# Substitutions in a nanobody against a tropomodulin-2-like protein

A site that combines greasy side chains, charged groups and exposed backbone asks a binder to cover nonpolar surface without stranding the polar groups beside it. Here the site spans a helix, a loop and a short strand of the tropomodulin-2-like protein of Anneissia japonica, and the binder is a 114-residue nanobody. Every structure and effect on binding described here is computed rather than measured.

Target sequence: MEPENNLDVDKALKQVQENDPELTSLNMNNIKNIPIPTLISLSEALHKNTHLKTLSMASTDLTDRIAKALGEAIEANTALTCLNLESNFITGTGIQAIMKALLNNETLSELRIANQ

Starting nanobody: QVQLVESGGGLVQAGGSLRLSCAASGSLSSSSIMGWYRQAPGKQRELVAAILRSGITYYADSVKGRFTLSRDNAKNTVYLQMNSLKPEDTAVYYCNVRNGGFYWGQGTQVTVSS

In silico complex, binder last:
């Protein structure tokens, strides 16, 4: 299934950065060509965000650089319970960064990272 | 609800080996992560090793090269082979599963004597 995703990525980033209590689930699946600085900013915003429970970024052409940034965010974040990174280009190095972050995270209970 | 049954702990001399196992009841999703934590007296609980359904593993630095984690997806069971055991490996070892929630075993004591 290839659902159309019309998410305004810049608006969503601002909501995460501002810790918007109404944004509890963010679906970015299938959005291609998101600028790397935007993805890094999103990862950094997660460090302090306390409301976002679900982040889906399947099929967004992610690589190890973003996986490492997300790992750092997961280590600090205490709100996110589900992260979907399926169908990207994350190698073993990026997967190791995510799994290492789990050492200090006891809130993320679902990690989808298959099909890389 | 996932229930975990641990086995394999015990007393062993330094340099010895033990194999822990942990069987999970019920269905685990393709995104489930199974692993082992340990807690020594007076210390914080620490991750020992974790394994994805794909077989990709992560090991804490203190156990790399000595411990091997494997997973049988058909039986929803993980195995921790602990070789070259040291007294500092003495701890209660807890099985853990991340499967839409966090699930813990009751713990199994591993004691390594000099």
């Amino acid at each position: 299934m290839e659902p159309e995703n019309n998410l305004d990525v810049d608006k969503a980033l601002k909501q995460v950065q501002e810790n918007d209590p109404e944004l509890t689930s963010l679906n970015m699946n299938n959005i291609k060509n998101i600028p790397i600085p935007t993805l890094i900013s999103l990862s950094e915003a997660l460090h302090k965000n306390t409301h976002l429970k679900t982040l889906s970024m399947a099929s967004t052409d992610l690589t190890d650089r973003i996986a490492k940034a997300l790992g750092e965010a997961i280590e600090a974040n205490t709100a996110l319970t589900c992260l979907n990174l399926e169908s990207n280009f994350i190698t073993g190095t990026g997967i190791q960064a995510i799994m290492k972050a789990l050492l200090n995270n006891e809130t993320l209970s679902e990690l989808r990272i298959a099909n890389q | 609800q996932v229930q975990l049954v641990e086995s394999g702990g015990g007393l062993v001399q330094a340099g010895g080996s033990l194999r822990l196992s942990c069987a999970a009841s019920g269905s685990l999703s393709s995104s489930s992560i199974m692993g082992w934590y340990r807690q020594a007296p007076g210390k914080q609980r620490e991750l020992v090793a974790a394994i994805l359904r794909s077989g990709i593993t992560y090991y804490a630095d203190s156990v790399k090269g000595r411990f091997t984690l494997s997973r049988d997806n058909a039986k929803n069971t993980v195995y921790l082979q602990m070789n070259s055991l040291k007294p500092e490996d003495t701890a209660v070892y807890y099985c853990n599963v991340r499967n839409g929630g966090f699930y813990w075993g009751q713990g199994t004591q591993v004691t390594v004597s000099s």

Numbering is sequential along each chain, not by an antibody scheme. Initially, the nanobody's CDR2 lies against the target helix (I95 to L103), CDR3 follows the loop around S109, and CDR1 meets the strand at L111 and R112. Each variant is made from and compared with the parent, the best design so far.

## 1. L52G

L52G in CDR2 is predicted to be severely damaging. The parent's leucine rests against M99 on the target helix, whereas the glycine variant has no reliable binding pose. Glycine removes the side chain and loosens the backbone, and either effect could undermine this hydrophobic contact.

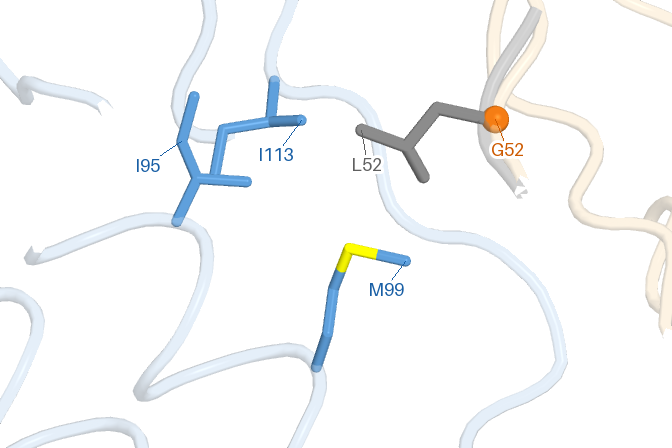
L52G laid onto the parent's pose, with the old side chain in gray, the new residue in orange and target I95, M99 and I113 in blue. The close-ups each come from a single predicted structure, whose polar contacts are dashed; some don't hold up in repeat predictions, and the text doesn't count them.

## 2. I33S and I56D

With I33S and I56D, the nanobody is a much poorer predicted binder. In the parent, I33 of CDR1 touches target L111 and I56 of CDR2 touches target I95; the variant cannot be placed with confidence. Small polar side chains probably cover these nonpolar partners badly, although the two effects are not separated.

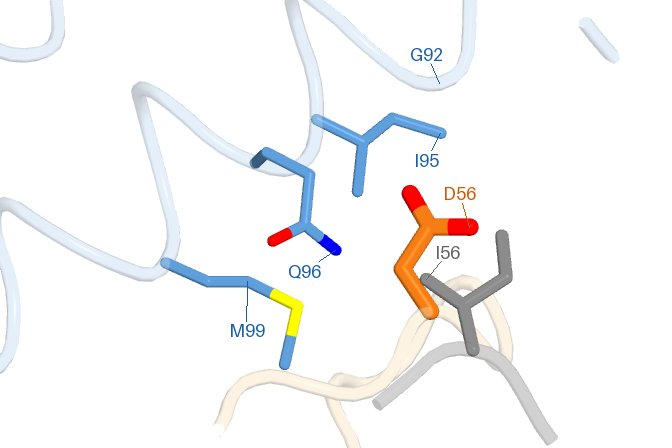
I56D laid onto the parent's pose, near target G92, I95, Q96 and M99.

## 3. S30D and T57P

The combination of S30D and T57P is predicted to be advantageous and becomes the parent. Position 30 in CDR1 makes no persistent target contact as either serine or aspartate. In CDR2, proline keeps the backbone hydrogen bond that threonine makes to target Q96. Its ring may steady the loop in a suitable shape, but the unchanged contacts neither explain the gain nor assign it to one substitution.

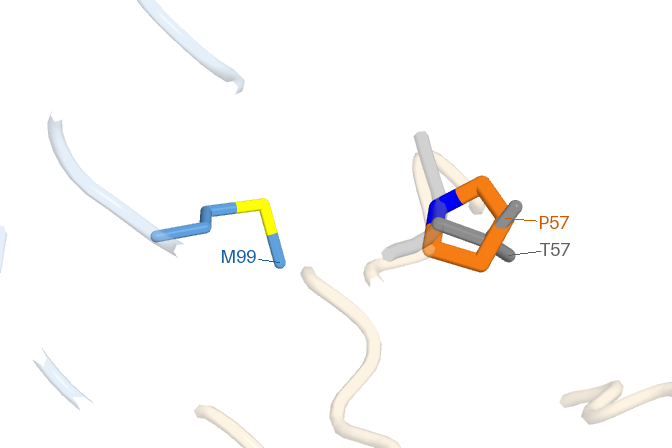
T57P shown with target M99.

## 4. I51P and L52A

Introducing I51P and L52A into CDR2 is expected to reduce affinity sharply. The parent's I51 only grazes target M99, while L52 lies against it; no dependable pose emerges after substitution. Alanine may be too short to cover the methionine, and proline may distort the adjoining backbone.

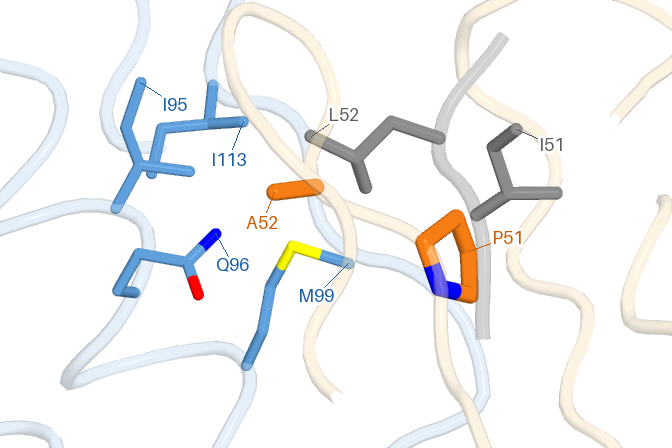
I51P and L52A superposed on the parent's pose, with target I95, Q96, M99 and I113.

## 5. S31K

S31K alone gives a far poorer predicted binder. The parent's serine, in CDR1, sits against target R112, and the lysine variant has no trustworthy placement. A long, positively charged side chain beside an arginine plausibly causes both crowding and repulsion.

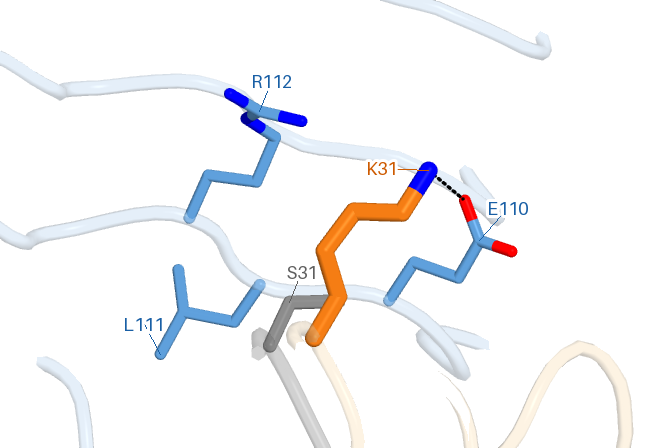
S31K beside target E110, L111 and R112.

## 6. I33Q

A large loss of affinity is predicted for I33Q. Isoleucine at this CDR1 position contacts target L111, but with glutamine the complex is too uncertain for contacts to be assigned. This isolated substitution suggests that the leucine is better matched by branched hydrocarbon than by a polar group, consistent with variant 2.

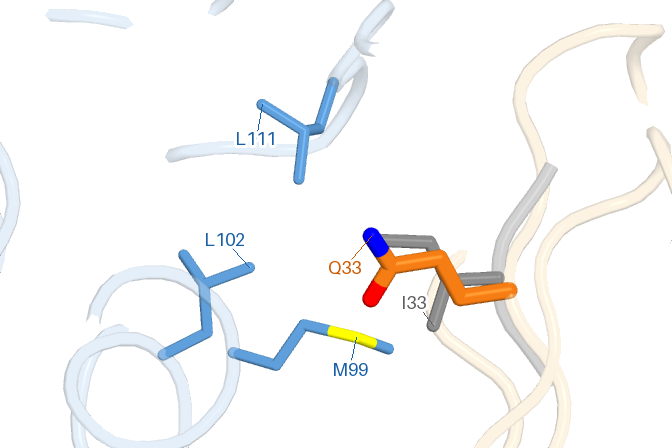
I33Q with target M99, L102 and L111.

## 7. S31F and L52W

Together, S31F and L52W are predicted to be strongly damaging. They put bulky rings where the parent meets target R112 and M99, respectively, and no convincing pose results. Crowding at either position is a reasonable inference, since extra hydrophobic surface generally helps only where there is room for it.

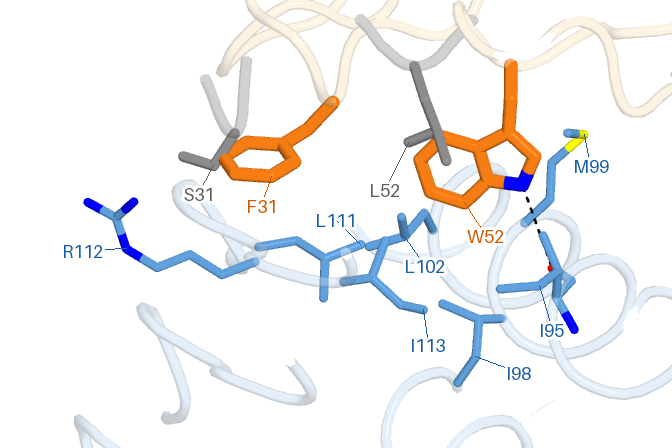
S31F and L52W amid target residues including I95, M99, L111 and R112.

## 8. L52W and R98E

Pairing L52W with R98E is expected to reduce affinity greatly. In the parent, R98 of CDR3 hydrogen-bonds to the target backbone at L102, N105 and L108, while L52 covers target M99. The variant's binding mode is unresolved. Glutamate cannot replace arginine as a donor to backbone carbonyls, but the tryptophan, shared with variant 7, could also account for the loss.

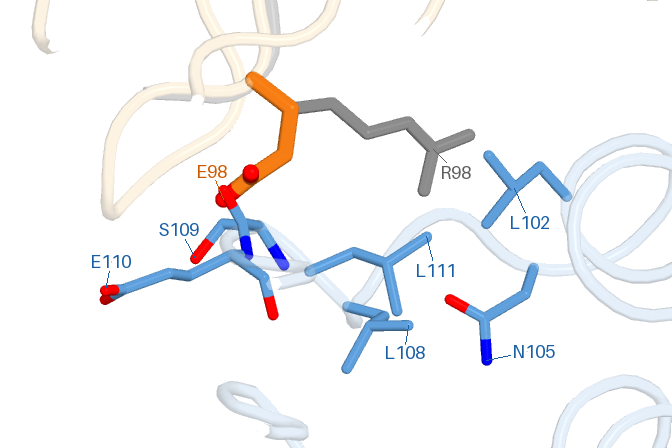
R98E laid onto the parent's pose, near target L102, N105, L108 and S109.

## 9. S31D and G101N

The variant carrying S31D and G101N is a poorer predicted binder. Binder D31 touches target L111 and R112 but also approaches the like-charged target E86, and binder I33 loses its contact with L111. In CDR3, position 101 only brushes target S109 before and after. Repulsion from E86 may outweigh any attraction to R112, though a contribution from G101N is not excluded.

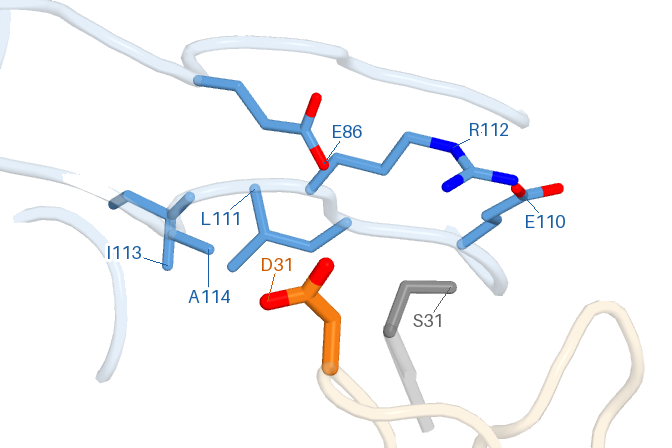
S31D among target residues including E86, L111 and R112.

## 10. N99S and F102H

N99S and F102H, both in CDR3, are expected to enhance affinity, and both are carried forward. Serine preserves the backbone-to-backbone hydrogen bond with target S109. Histidine lies against target E106, as phenylalanine does, and adds a hydrogen bond to its backbone.

Contacts also shift around target L102: binder I33 and L47 now touch it, and binder Y37 gains a hydrogen bond to its backbone as R98 loses one. A ring able to hydrogen-bond may suit this loop better, but the gain belongs to the pair.

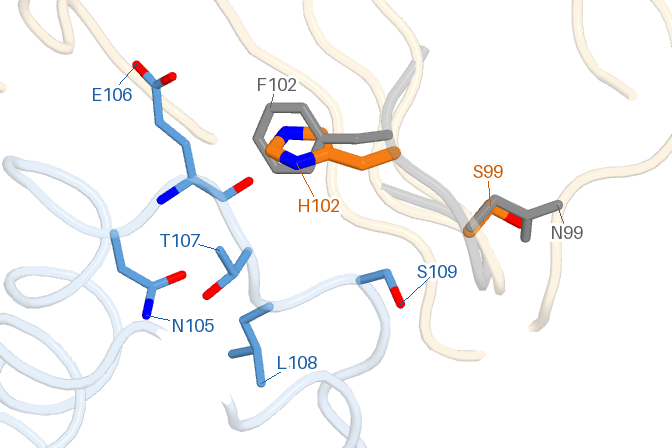
N99S and F102H along the target loop from N105 to S109.

## 11. I51F and Y58E

I51F with Y58E, both in CDR2, is predicted to be highly damaging. The parent's Y58 lies across target M99 and K100, and its I51 makes only glancing contact with M99. Although glutamate could in principle pair with the lysine, the variant finds no credible pose. Lost nonpolar cover at position 58 or excess bulk at 51 could be responsible.

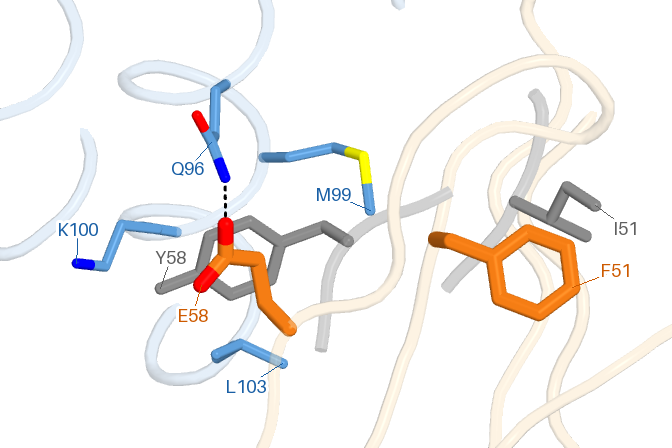
I51F and Y58E with target Q96, M99, K100 and L103.

## 12. P57I and Y58D

A much poorer predicted binder results from P57I and Y58D. Binder D58 still touches target M99 and forms a salt bridge with K100, but position 57 loses its backbone hydrogen bond to target Q96. Elsewhere, binder S31 gains contact with target L111, and binder R98 regains its bond to target L102. Against this, binder I33 and L47 separate from target L111 and L102, respectively, and binder G100 loses its backbone bond to target S109. The new salt bridge apparently cannot offset these wider losses.

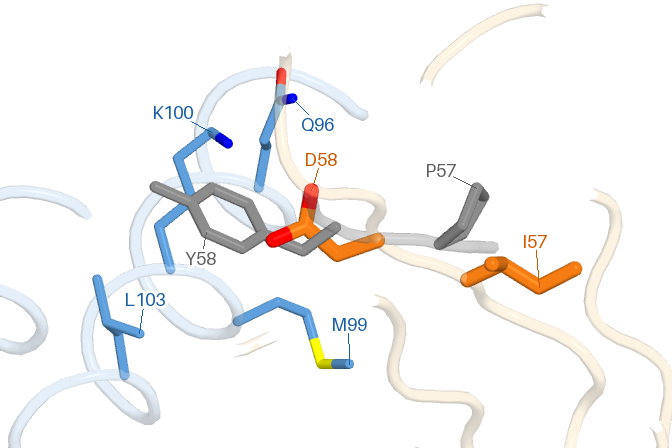
P57I and Y58D beside target Q96, M99, K100 and L103.

## 13. I51F and G101D

Predicted affinity falls steeply with I51F and G101D. The parent's I51 and G101 scarcely reach target M99 and S109, respectively, yet the variant cannot be reliably positioned. Such marginal contacts do not explain the result. Either residue may instead support the shape of its loop, and I51F is also present in variant 11.

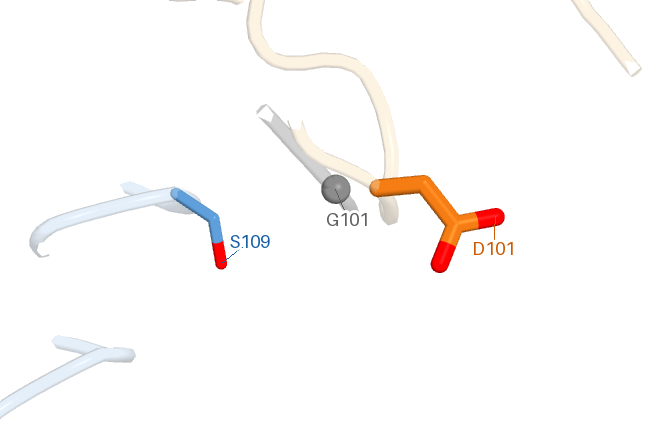
G101D superposed on the parent's pose, next to target S109.

## 14. Y58I

Y58I yields a better predicted binder, which becomes the parent. Isoleucine keeps the contact with target M99 and gives up that with K100. Binder Y37 now touches target E106, and binder I56 reaches target Q96. Meanwhile, target L102 loses its contact with binder I33 and its hydrogen bond from Y37, and binder W104 leaves target E106.

A compact hydrophobic side chain seems to fit the helix better than tyrosine. Taken with the acidic replacements in variants 11 and 12, this suggests that nonpolar contact with M99 matters more here than engaging K100.

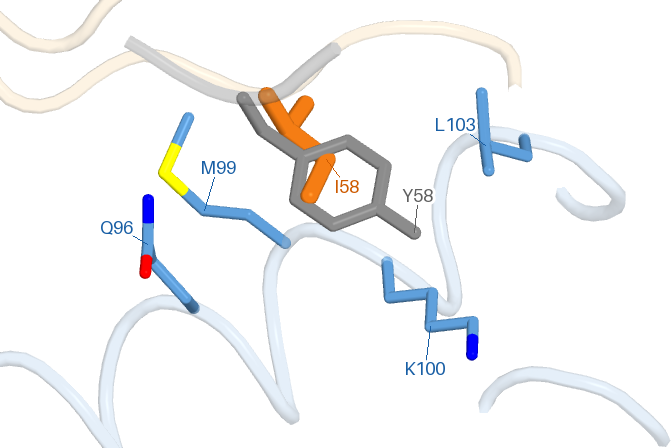
Y58I with target Q96, M99, K100 and L103.

## 15. I56P and P57A

The adjacent substitutions I56P and P57A are predicted to be damaging. Proline at 56 does not maintain isoleucine's contacts with target I95 and Q96, and alanine at 57 only skims Q96, without the backbone hydrogen bond. Binder I33 gains contacts with target M99 and L102, but these seem insufficient to compensate for the looser fit of CDR2.

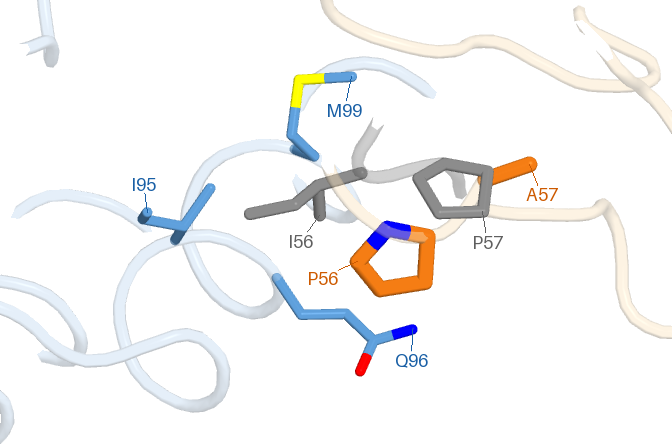
I56P and P57A near target I95, Q96 and M99.

## 16. D30S and I56L

D30S combined with I56L is expected to reduce affinity substantially. Binder position 30 remains without a stable target contact, while leucine at 56 retains target I95 but loses Q96. This small change hardly explains so large an effect. Isoleucine's branching may matter, or aspartate may act indirectly through charge or loop conformation; the pair does not distinguish these possibilities.

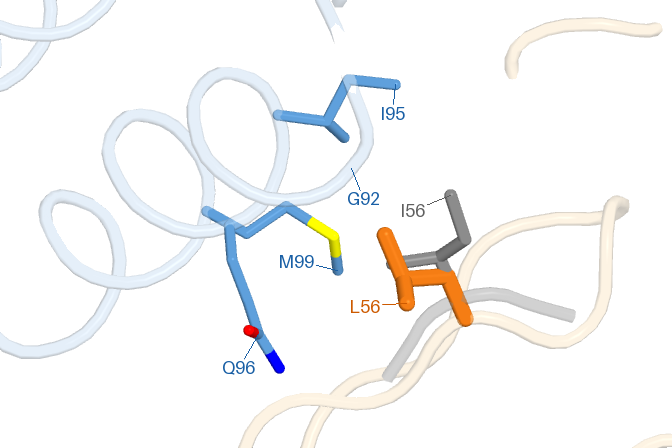
I56L beside target G92, I95, Q96 and M99.

## The final design and what the target favors

Variant 14 is the best design overall and a far better predicted binder than the starting nanobody. It carries S30D, T57P, Y58I, N99S and F102H, and its interface is modelled with confidence.

Final nanobody: QVQLVESGGGLVQAGGSLRLSCAASGSLSDSSIMGWYRQAPGKQRELVAAILRSGIPIYADSVKGRFTLSRDNAKNTVYLQMNSLKPEDTAVYYCNVRSGGHYWGQGTQVTVSS

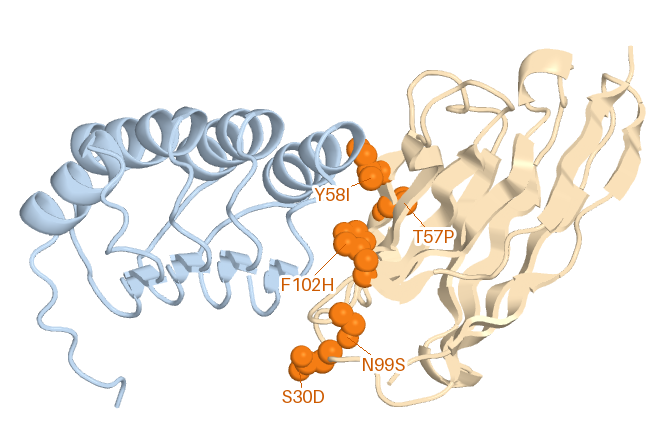
The final complex, with the target in pale blue, the binder in pale orange and side chains that differ from the start as orange spheres.

Along the target helix, the predictions favor medium-sized aliphatic side chains: binder L52 and I58 against target M99, binder I56 against target I95 and Q96, and framework L47 against target L102 and L103. Proline suits binder position 57, where the backbone bonds to target Q96. At the strand, they favor a small, neutral binder S31 beside target R112 and a hydrophobic binder I33 against target L111.

At the target loop, the favored contacts are largely polar. Binder R98 hydrogen-bonds to the backbone of target N105 and L108, binder G100 to that of target S109, and binder H102 to that of target E106. Framework R45, which no variant alters, forms a salt bridge with the same glutamate.

The predictions argue most directly against glycine at binder position 52, lysine at 31 and glutamine at 33. Paired substitutions also caution against bulky rings at 31, 51 or 52, acidic residues at 31, 56, 58 or 98, and replacing D30, I51, I56, P57 or G101. Overall, they favor well-fitted nonpolar contact and preserved backbone hydrogen bonds over added bulk or new charge pairs.